# Nanobody variants against an Actinomadura DUF4352 domain-containing protein

The target was a DUF4352 domain-containing protein from Actinomadura, or possibly one domain of it.

Target sequence: MTARIAAALTVLGLALTACTNPLSSKAEPSPSKPQETPASPSAPAALQLGTPGTAATPYVAASVTALTYRQPLPGRRLPRTGFEWAGAEVETCMKRSANPAATVAVQAWSLRLPDGSTVQPEEPPATDYEVTLYPVNPRKLPAGACVRGWAVFEVPGKVRASGVVYKARESDSPIAPITWAIGD

Starting nanobody, numbered sequentially rather than by an antibody scheme: QVQLVESGGGLVQAGDSLRLSCAASGLTSNNYVMGWFRQAPGREREFVASISWSDGTTYGTDSVKGRFAISRDNAKNTMYLQMNSLKPEDTAVYYCAAETPRGPWDFSVYWGQGTQVTVSS

Predicted starting complex, target first:
Amino acid sequence: MTARIAAALTVLGLALTACTNPLSSKAEPSPSKPQETPASPSAPAALQLGTPGTAATPYVAASVTALTYRQPLPGRRLPRTGFEWAGAEVETCMKRSANPAATVAVQAWSLRLPDGSTVQPEEPPATDYEVTLYPVNPRKLPAGACVRGWAVFEVPGKVRASGVVYKARESDSPIAPITWAIGD
Amino acid sequence: QVQLVESGGGLVQAGDSLRLSCAASGLTSNNYVMGWFRQAPGREREFVASISWSDGTTYGTDSVKGRFAISRDNAKNTMYLQMNSLKPEDTAVYYCAAETPRGPWDFSVYWGQGTQVTVSS
């Protein structure tokens, strides 16, 4: 029970900020028919760009925010034929850092496309861009400090990403994913 | 595979001391943090103190500063919480927890089963 308790406690604090109880329970919907398929729980609603989310474990807590989205993002190299560069300006502000091994890096950020697929960030040289890049190499961030920069993505041309996603790579992470909706 | 086992809880009177132990197994690197959390009835679990296994840096919540001290014995893979000048408000189940990194902003978290501390007035 022990490991399960920790995850539940942490996720409960974070997840509830997103959805606020709209009663999706709302409703009882239903006894669907047939109901043999196990239903997935609804994902929390996406945040608006600029709204901070919280990512936390028992020992570490940060405010994370997708601030701005650009497509195309100008850069020195051309993307692959049929693709374009996109960027999300993102920020992490460390609130509690009692785990000195905790690091931030661009790999926790991704884009969601309208077809539900995900695009992982590029790791370009900083000299390819005039904007400041979010750290590509893992960086320790003390409590009270922030890091802000652009994550770069190669997206199919004429396809606008639908969301910016912050998530750990491993499915059993105690940190719940956070999504920001990208508008028109 | 990782296991954390607490011991040392019990019933004591206000003003007494107790020492909690948390024995760890399955943690093979020193790149982690361990600590103590407590949960009183009807309240949320709260952080008490932590120690970095790599450099021994400690942190403790304000309500226990000056009364509680956290320490480690690397040879035994054991963390201790020395609790002095206990108050009835310290009554809780005390949990040991460890956190190890798996990558940028990605962690494994392990919890012990808890040990009861009861401080009567």
């Amino acid at each position: 029970m022990t490991a399960r308790i920790a995850a539940a406690l942490t996720v409960l604090g974070l997840a509830l900020t997103a959805c606020t109880n709209p009663l999706s329970s709302k409703a009882e919907p239903s006894p669907s028919k047939p109901q043999e398929t196990p239903a997935s729980p609804s994902a929390p609603a996406a945040l608006q760009l600029g709204t901070p989310g919280t990512a936390a474990t028992p020992y570490v807590a940060a405010s994370v925010t997708a601030l701005t989205y650009r497509q195309p993002l100008p850069g020195r190299r051309l993307p692959r034929t049929g693709f374009e560069w996109a960027g999300a300006e993102v920020e992490t502000c460390m609130k509690r850092s009692a785990n000195p091994a905790a690091t931030v890096a661009v790999q926790a950020w991704s884009l969601r496309l309208p077809d539900g697929s995900t695009v992982q960030p590029e790791e370009p040289p900083a000299t390819d861009y005039e904007v400041t890049l979010y750290p590509v190499n893992p960086r320790k961030l003390p409590a009270g400090a922030c890091v802000r920069g652009w994550a770069v993505f190669e997206v199919p041309g004429k396809v606008r990403a639908s969301g910016v996603v912050y998530k750990a790579r491993e499915s059993d992470s105690p940190i719940a994913p956070i999504t920001w909706a990208i508008g028109d | 595979q990782v296991q954390l086992v607490e011991s040392g809880g019990g019933l004591v009177q206000a003003g007494d001391s107790l020492r909690l132990s948390c024995a760890a197994s399955g943690l093979t690197s020193n790149n982690y943090v361990m600590g103590w959390f407590r949960q009183a009835p009807g309240r949320e679990r709260e952080f008490v103190a932590s120690i970095s296994w790599s450099d021994g840096t400690t942190y403790g919540t304000d309500s226990v500063k000056g009364r509680f001290a956290i320490s480690r014995d690397n040879a035994k893979n054991t963390m201790y919480l020395q609790m002095n000048s206990l108050k009835p408000e310290d009554t809780a189940v005390y949990y040991c927890a460890a956190e190890t990194p798996r990558g940028p902003w990605d962690f494994s978290v392990y919890w012990g089963q808890g040990t009861q501390v009861t401080v009567s007035s």

All structures and binding outcomes here were computed, with no affinity measurements behind them.

## Variant 1: G35->V

The read on G35->V in CDR1 was a large predicted loss in affinity. The binder's G35 had made a backbone hydrogen bond to target Y59, a tyrosine also surrounded by binder V33, F37, F47, S50 and A97. With valine, no reliable binding pose emerged. A branched side chain probably took up room that the tyrosine needed.

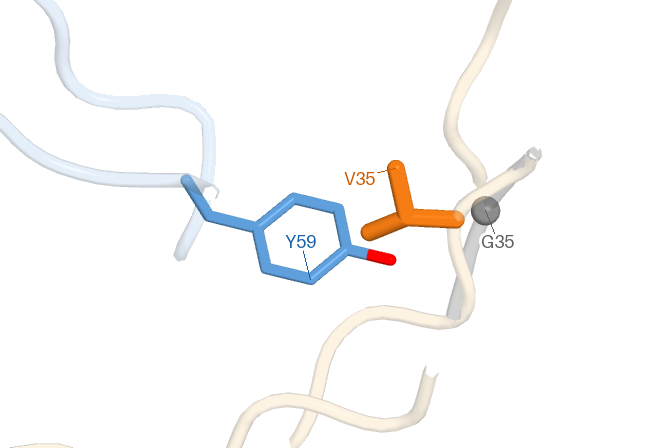
G35->V near target Y59, overlaid on the earlier pose, with the old side chain gray, the new one orange and target residues blue. Each close-up shows one of several predicted models, with close polar atoms joined by dashes; the text counts only contacts that most of the models share.

## Variant 2: W105->M

W105->M in CDR3 seemed to help predicted binding and became the running best. Tryptophan had lain against a largely nonpolar target patch including V60, A62, M94, V104 and I175, and had hydrogen-bonded to Y166. Methionine covered less, touching V60, Y166 and I175, but kept the backbone hydrogen bond with target T103.

The pose shifted, bringing binder P104 against target V104 and separating binder D106 from the similarly charged target E170. A slimmer, flexible side chain may have let the loop settle more comfortably.

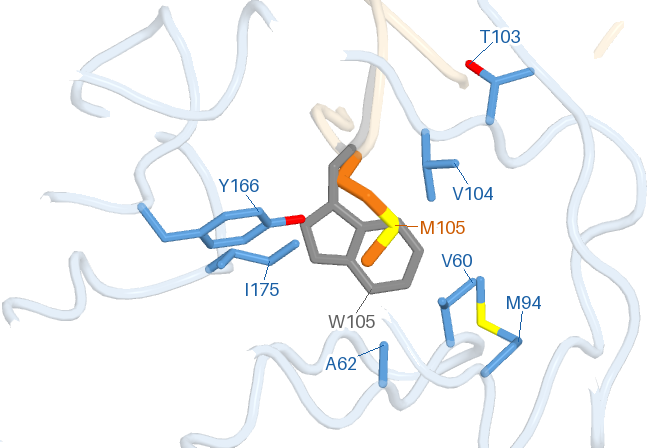
W105->M with target V60, A62, M94, T103, V104, Y166 and I175.

## Variant 3: T57->K and M105->W

The variant combining T57->K in CDR2 with M105->W in CDR3 was predicted to be a worse binder than the running best. Binder position 57 had no consistent target contact as either residue. In a different pose, tryptophan regained its broad packing and its hydrogen bond to target Y166. The result agreed with the earlier preference for methionine, although lysine's share could not be separated.

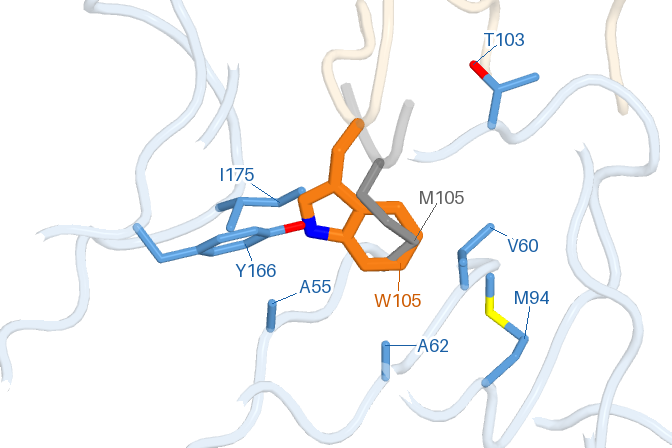
M105->W with target A55, V60, A62, M94, T103, Y166 and I175, the old binder overlaid on the new pose.

## Variant 4: E99->D

Against the running best, E99->D in CDR3 came out far worse in the prediction. Glutamate had hydrogen-bonded to target T57 and N99 and rested against T57 and Y59. Aspartate kept Y59 and N99 but lost T57, and the pose moved, separating binder M105 from target Y166. Since the charge was unchanged, the shorter reach was the likely problem.

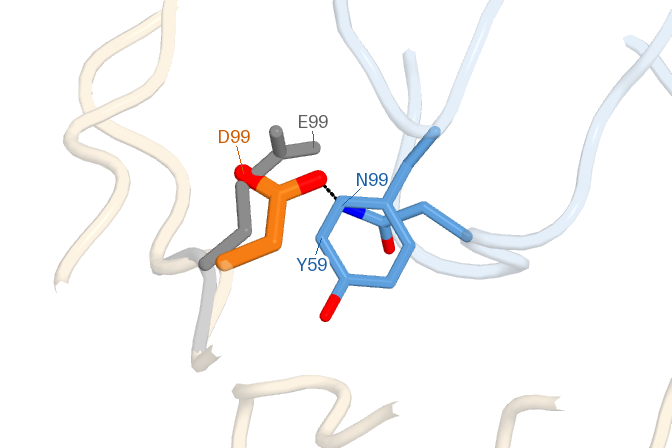
E99->D with target Y59 and N99, the old binder overlaid on the new pose.

## Variant 5: Y59->N and F107->Y

The read on Y59->N in CDR2 with F107->Y in CDR3 was a probable gain in computed affinity, and both were carried forward with M105. The binder's Y59 had touched target A98 and hydrogen-bonded to the backbone of target S97, whereas asparagine made no lasting contact. At binder position 107, tyrosine stayed against target T57 and exchanged A102 and I175 for V60.

In the adjusted pose, binder V33 met target A98 and binder P104 met target P138, while binder E99 lost its hydrogen bond to target N99. These trades did not clearly explain the gain, and neither mutation could be credited alone.

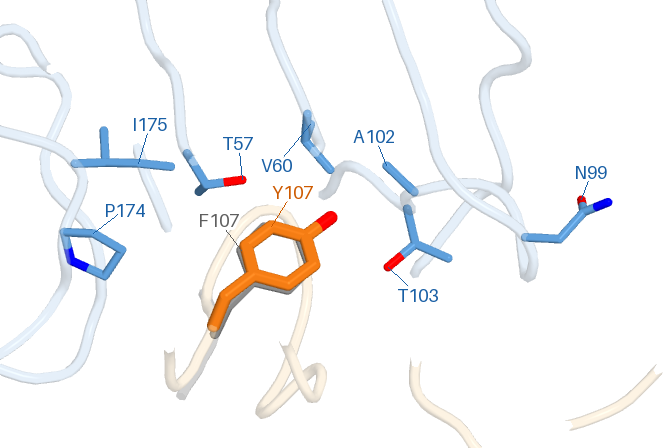
F107->Y with target T57, V60, N99, A102, T103, P174 and I175.

## Variant 6: D106->W

D106->W in CDR3 appeared to hurt predicted binding severely. Aspartate had sat against target A168, close to the negative charge of target E170. Tryptophan removed that potential repulsion, but the model found no dependable pose. The large ring was probably too bulky beside this target loop.

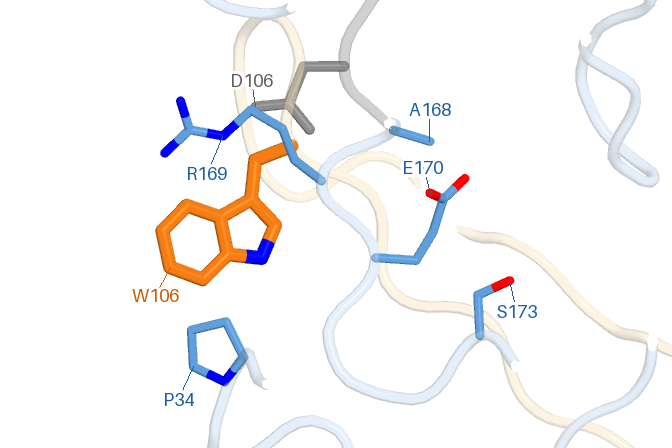
D106->W with target A168, R169, E170 and S173.

## Variant 7: D55->L and Y107->N

With D55->L in CDR2 and Y107->N in CDR3, the nanobody was predicted to be a much worse binder than the running best. Binder D55 had only grazed target N99, and leucine made no regular contact. Binder Y107 had lain against target T57 and V60, while asparagine merely brushed T57, N99 and P174 in a shifted pose. Losing the ring's packing was a plausible cause, though the pairing left that unproven.

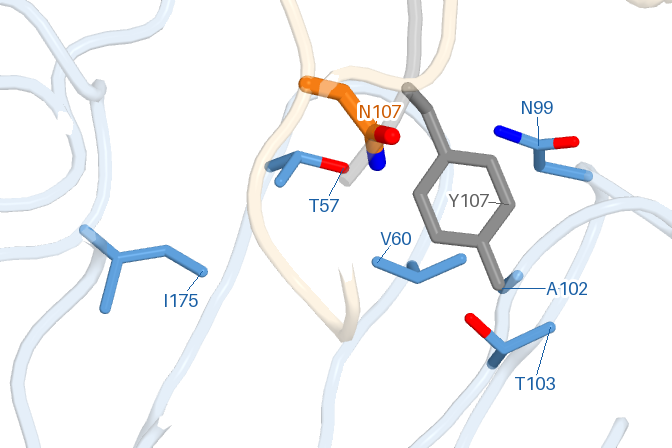
Y107->N with target T57, V60, N99, A102, T103 and I175.

## Variant 8: V109->G

Compared with the running best, V109->G in CDR3 was computed to be far worse. Valine had nestled against target P58 and P174, and glycine held neither. The pose moved, and new contacts with target N99, P100 and A101 evidently did not compensate. Glycine probably both removed useful nonpolar surface and loosened the base of the loop.

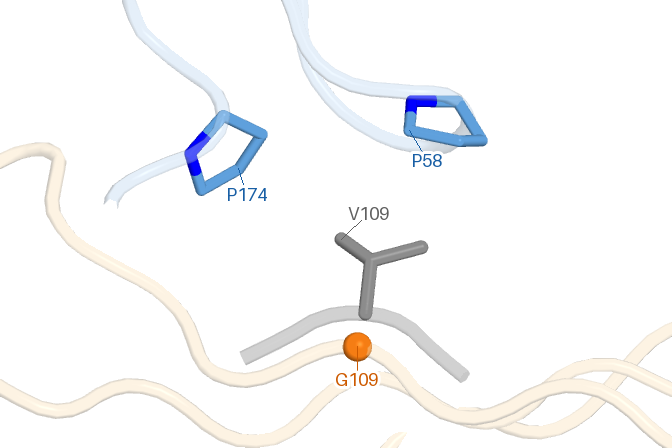
V109->G with target P58 and P174.

## Variant 9: T57->D and M105->N

The read on T57->D in CDR2 with M105->N in CDR3 was a steep drop in predicted affinity. In the running best, binder T57 now hydrogen-bonded to target N99, and aspartate lost that bond. Asparagine at 105 kept the backbone bond with target T103 but touched Y166 instead of V60. A polar amide may have suited the nonpolar patch poorly, but either mutation could have driven the loss.

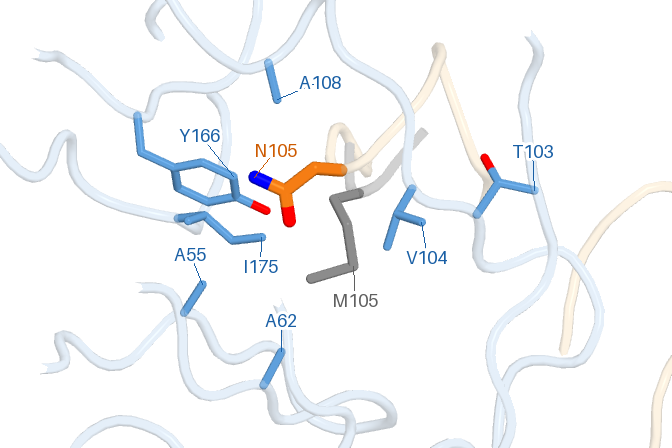
M105->N with target A55, A62, T103, V104, Y166 and I175.

## Variant 10: G103->D

G103->D in CDR3 looked very damaging to modelled binding. Glycine had made only glancing contact with target T103, yet the aspartate variant gave no trustworthy pose. So slight a contact could not explain the result. The loop may have needed glycine's backbone freedom, or lacked room for a charged side chain.

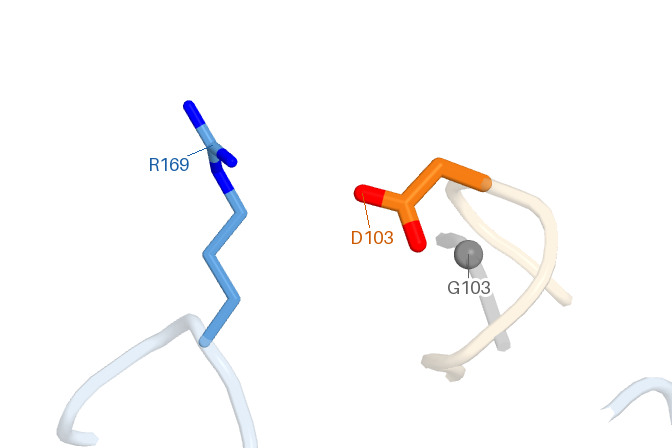
G103->D near target R169, overlaid on the earlier pose.

## Variant 11: E99->Y

The E99->Y variant in CDR3 was predicted to bind far less well than the running best. Glutamate had hydrogen-bonded to target T57 and lain against T57 and Y59, whereas tyrosine yielded no convincing complex. Taken with the aspartate result, this suggested a site that needed glutamate's reach but could not house a rigid ring.

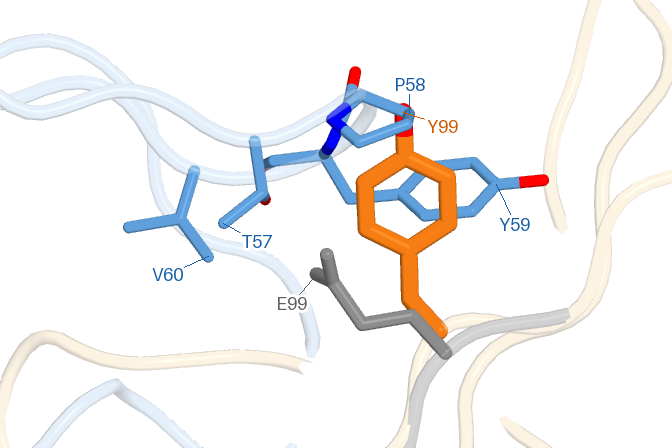
E99->Y with target T57, P58, Y59 and V60, overlaid on the earlier pose.

## Variant 12: S52->M and Y107->L

Set against the running best, S52->M in CDR2 with Y107->L in CDR3 came out much worse in the calculation. Serine had hydrogen-bonded to the backbone of target N99, while methionine touched P100 instead. Leucine retained target T57 and V60, and added A102 and a backbone hydrogen bond to S173. The added contacts did not rescue the shifted pose. The missing serine bond or the missing ring might have been responsible.

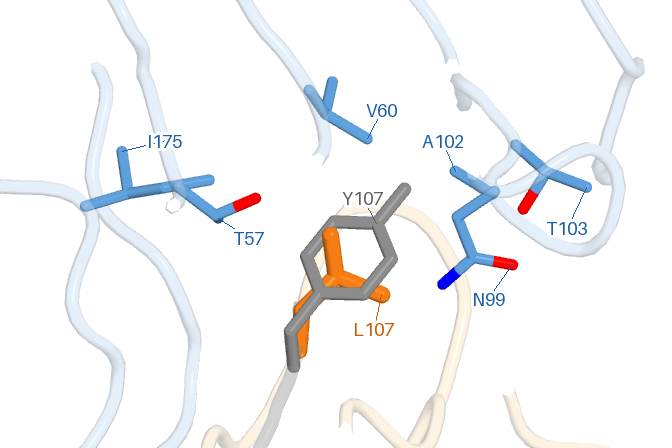
Y107->L with target T57, V60, N99, A102, T103 and I175.

## Variant 13: V33->M and M105->Y

The read on V33->M in CDR1 with M105->Y in CDR3 was a major loss in expected affinity. Binder V33 had rested on target Y59 and A98, and binder M105 on target V60, with its backbone bonded to T103. The double mutant had no reliable pose. Both replacements were larger, so crowding at either site was plausible.

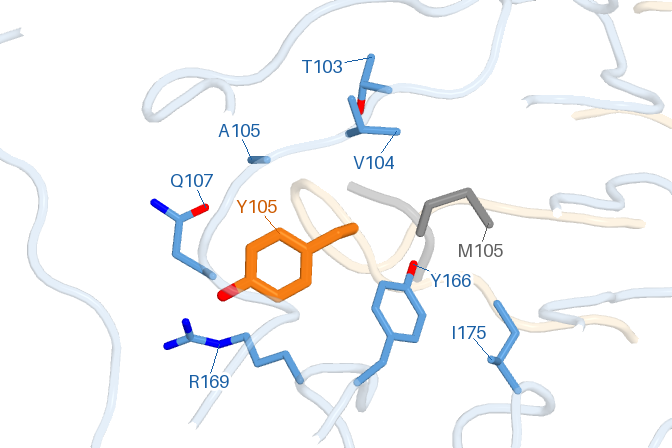
M105->Y with target T103, V104, A105, Y166 and I175, overlaid on the earlier pose.

## Variant 14: D106->N

D106->N in CDR3 seemed neutral for predicted binding and was not carried forward. Asparagine kept the contact with target A168 and, with some movement of the pose, removed the like-charge pairing with target E170. That repulsion apparently cost little. Alongside the tryptophan result, this suggested that size mattered more than charge here.

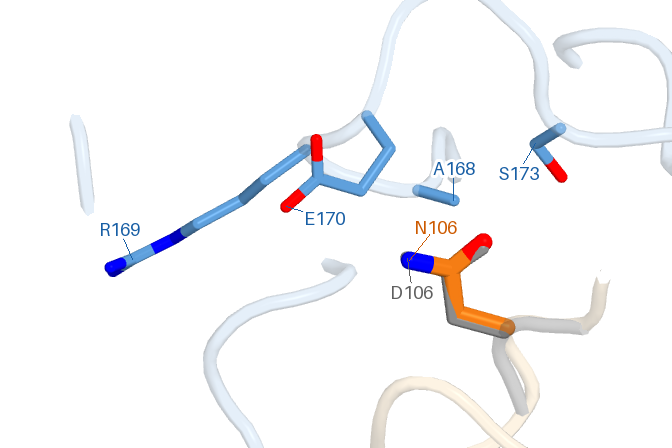
D106->N with target A168, R169, E170 and S173.

## Variant 15: R102->Y

The R102->Y variant in CDR3 was modelled as a worse binder than the running best. Arginine had lain along target E170 and formed a salt bridge with target D172. Tyrosine kept the E170 contact but could not replace the charge pair. Binder D106 gained contacts with target R169 and E170 as the pose moved, apparently too little to offset the lost bridge.

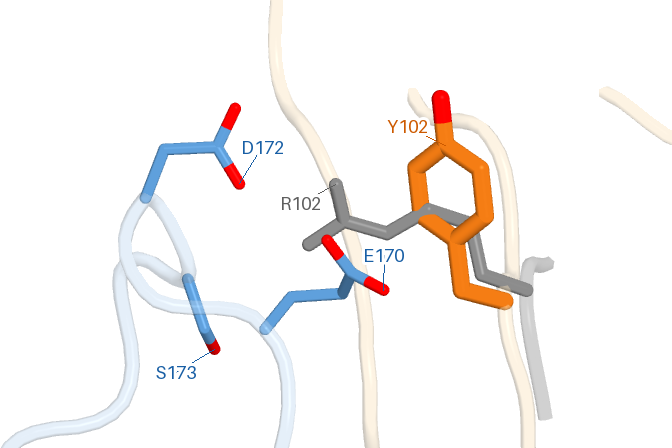
R102->Y with target E170, D172 and S173.

## Variant 16: N31->S

Against the running best, N31->S in CDR1 came out equivalent in the prediction and was not kept. Both residues only skimmed target P100, although the pose moved. Exchanging small polar side chains at the rim probably left little to gain or lose.

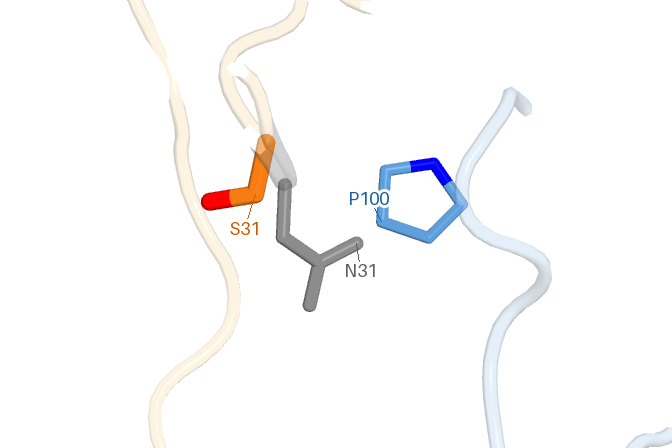
N31->S with target P100.

## Variant 17: T57->D and E99->G

The read on T57->D in CDR2 with E99->G in CDR3 was a large fall in computed affinity. Aspartate at binder 57 lost the hydrogen bond to target N99. Glycine at binder 99 lost the bond to target T57 and hardly reached Y59. The shift also separated binder F47 from target Y59 and binder Y107 from target T57. This fitted the other losses at E99, though T57->D was never tested alone.

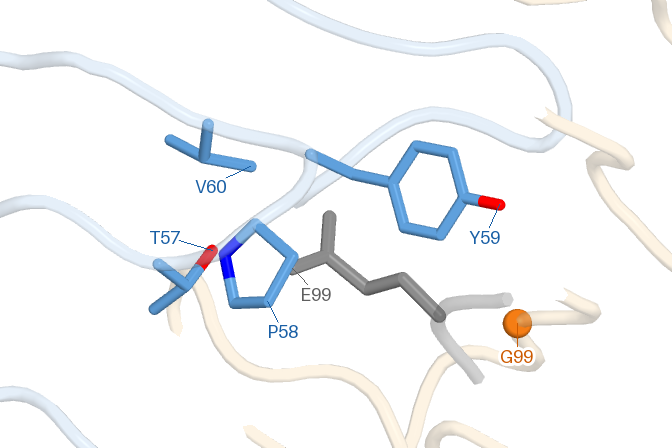
E99->G with target T57, P58, Y59 and V60.

## Variant 18: N31->V and S50->L

N31->V in CDR1 with S50->L in CDR2 appeared to weaken predicted binding greatly. Binder N31 had been at the edge of target P100, while binder S50 lay directly against target Y59. No credible pose remained. Leucine crowding the tyrosine was the likelier explanation, but the tolerance for serine at 31 did not clear valine.

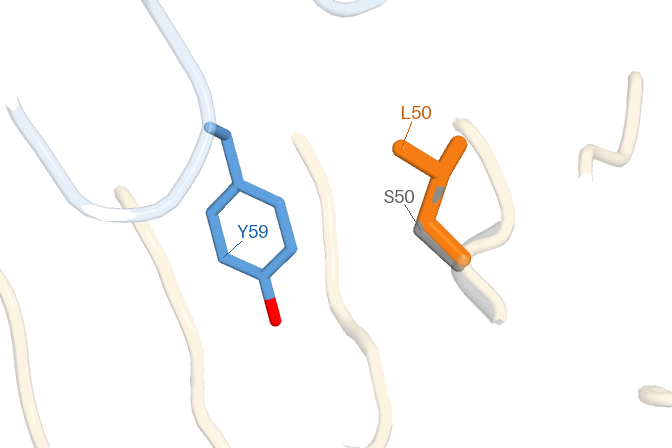
S50->L near target Y59, overlaid on the earlier pose.

## The best design

Variant 5 was the best overall, carrying Y59->N, W105->M and F107->Y. It was predicted to bind far better than the starting nanobody, with a confidently modelled interface.

Final sequence: QVQLVESGGGLVQAGDSLRLSCAASGLTSNNYVMGWFRQAPGREREFVASISWSDGTTNGTDSVKGRFAISRDNAKNTMYLQMNSLKPEDTAVYYCAAETPRGPMDYSVYWGQGTQVTVSS

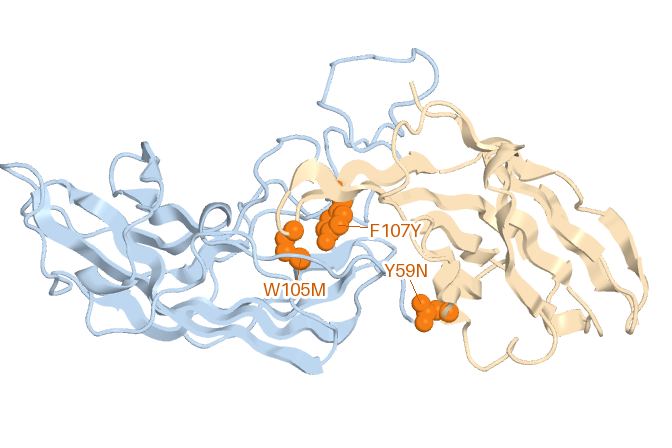
The final complex, with the target pale blue, the binder pale orange and side chains that differ from the start as orange spheres.

## What the predictions favored

The predictions favored a close fit around target Y59, formed by binder V33, G35, F37, F47, S50, A97 and E99. Glycine suited position 35, and glutamate at 99 had the length to hydrogen-bond to target T57. Binder S52 and T57 offered small hydroxyl side chains to target N99, though neither was tested alone.

In CDR3, the models preferred positive charge at 102 opposite target D172, glycine at 103, and valine at 109 against target P58 and P174. Flexible, nonpolar methionine at 105 outdid tryptophan beside target V60, keeping the backbone bond to T103. Tyrosine at 107 covered target T57 and V60, but its benefit was seen only together with binder Y59->N. Binder position 106 accepted aspartate or asparagine, and 31 accepted asparagine or serine.

The changes to avoid, on these predictions, were added bulk around target Y59 or at binder 106, shortening binder E99, replacing G103 with aspartate, and removing the R102 charge or the V109 side chain. More contacts did not by themselves mean better predicted binding.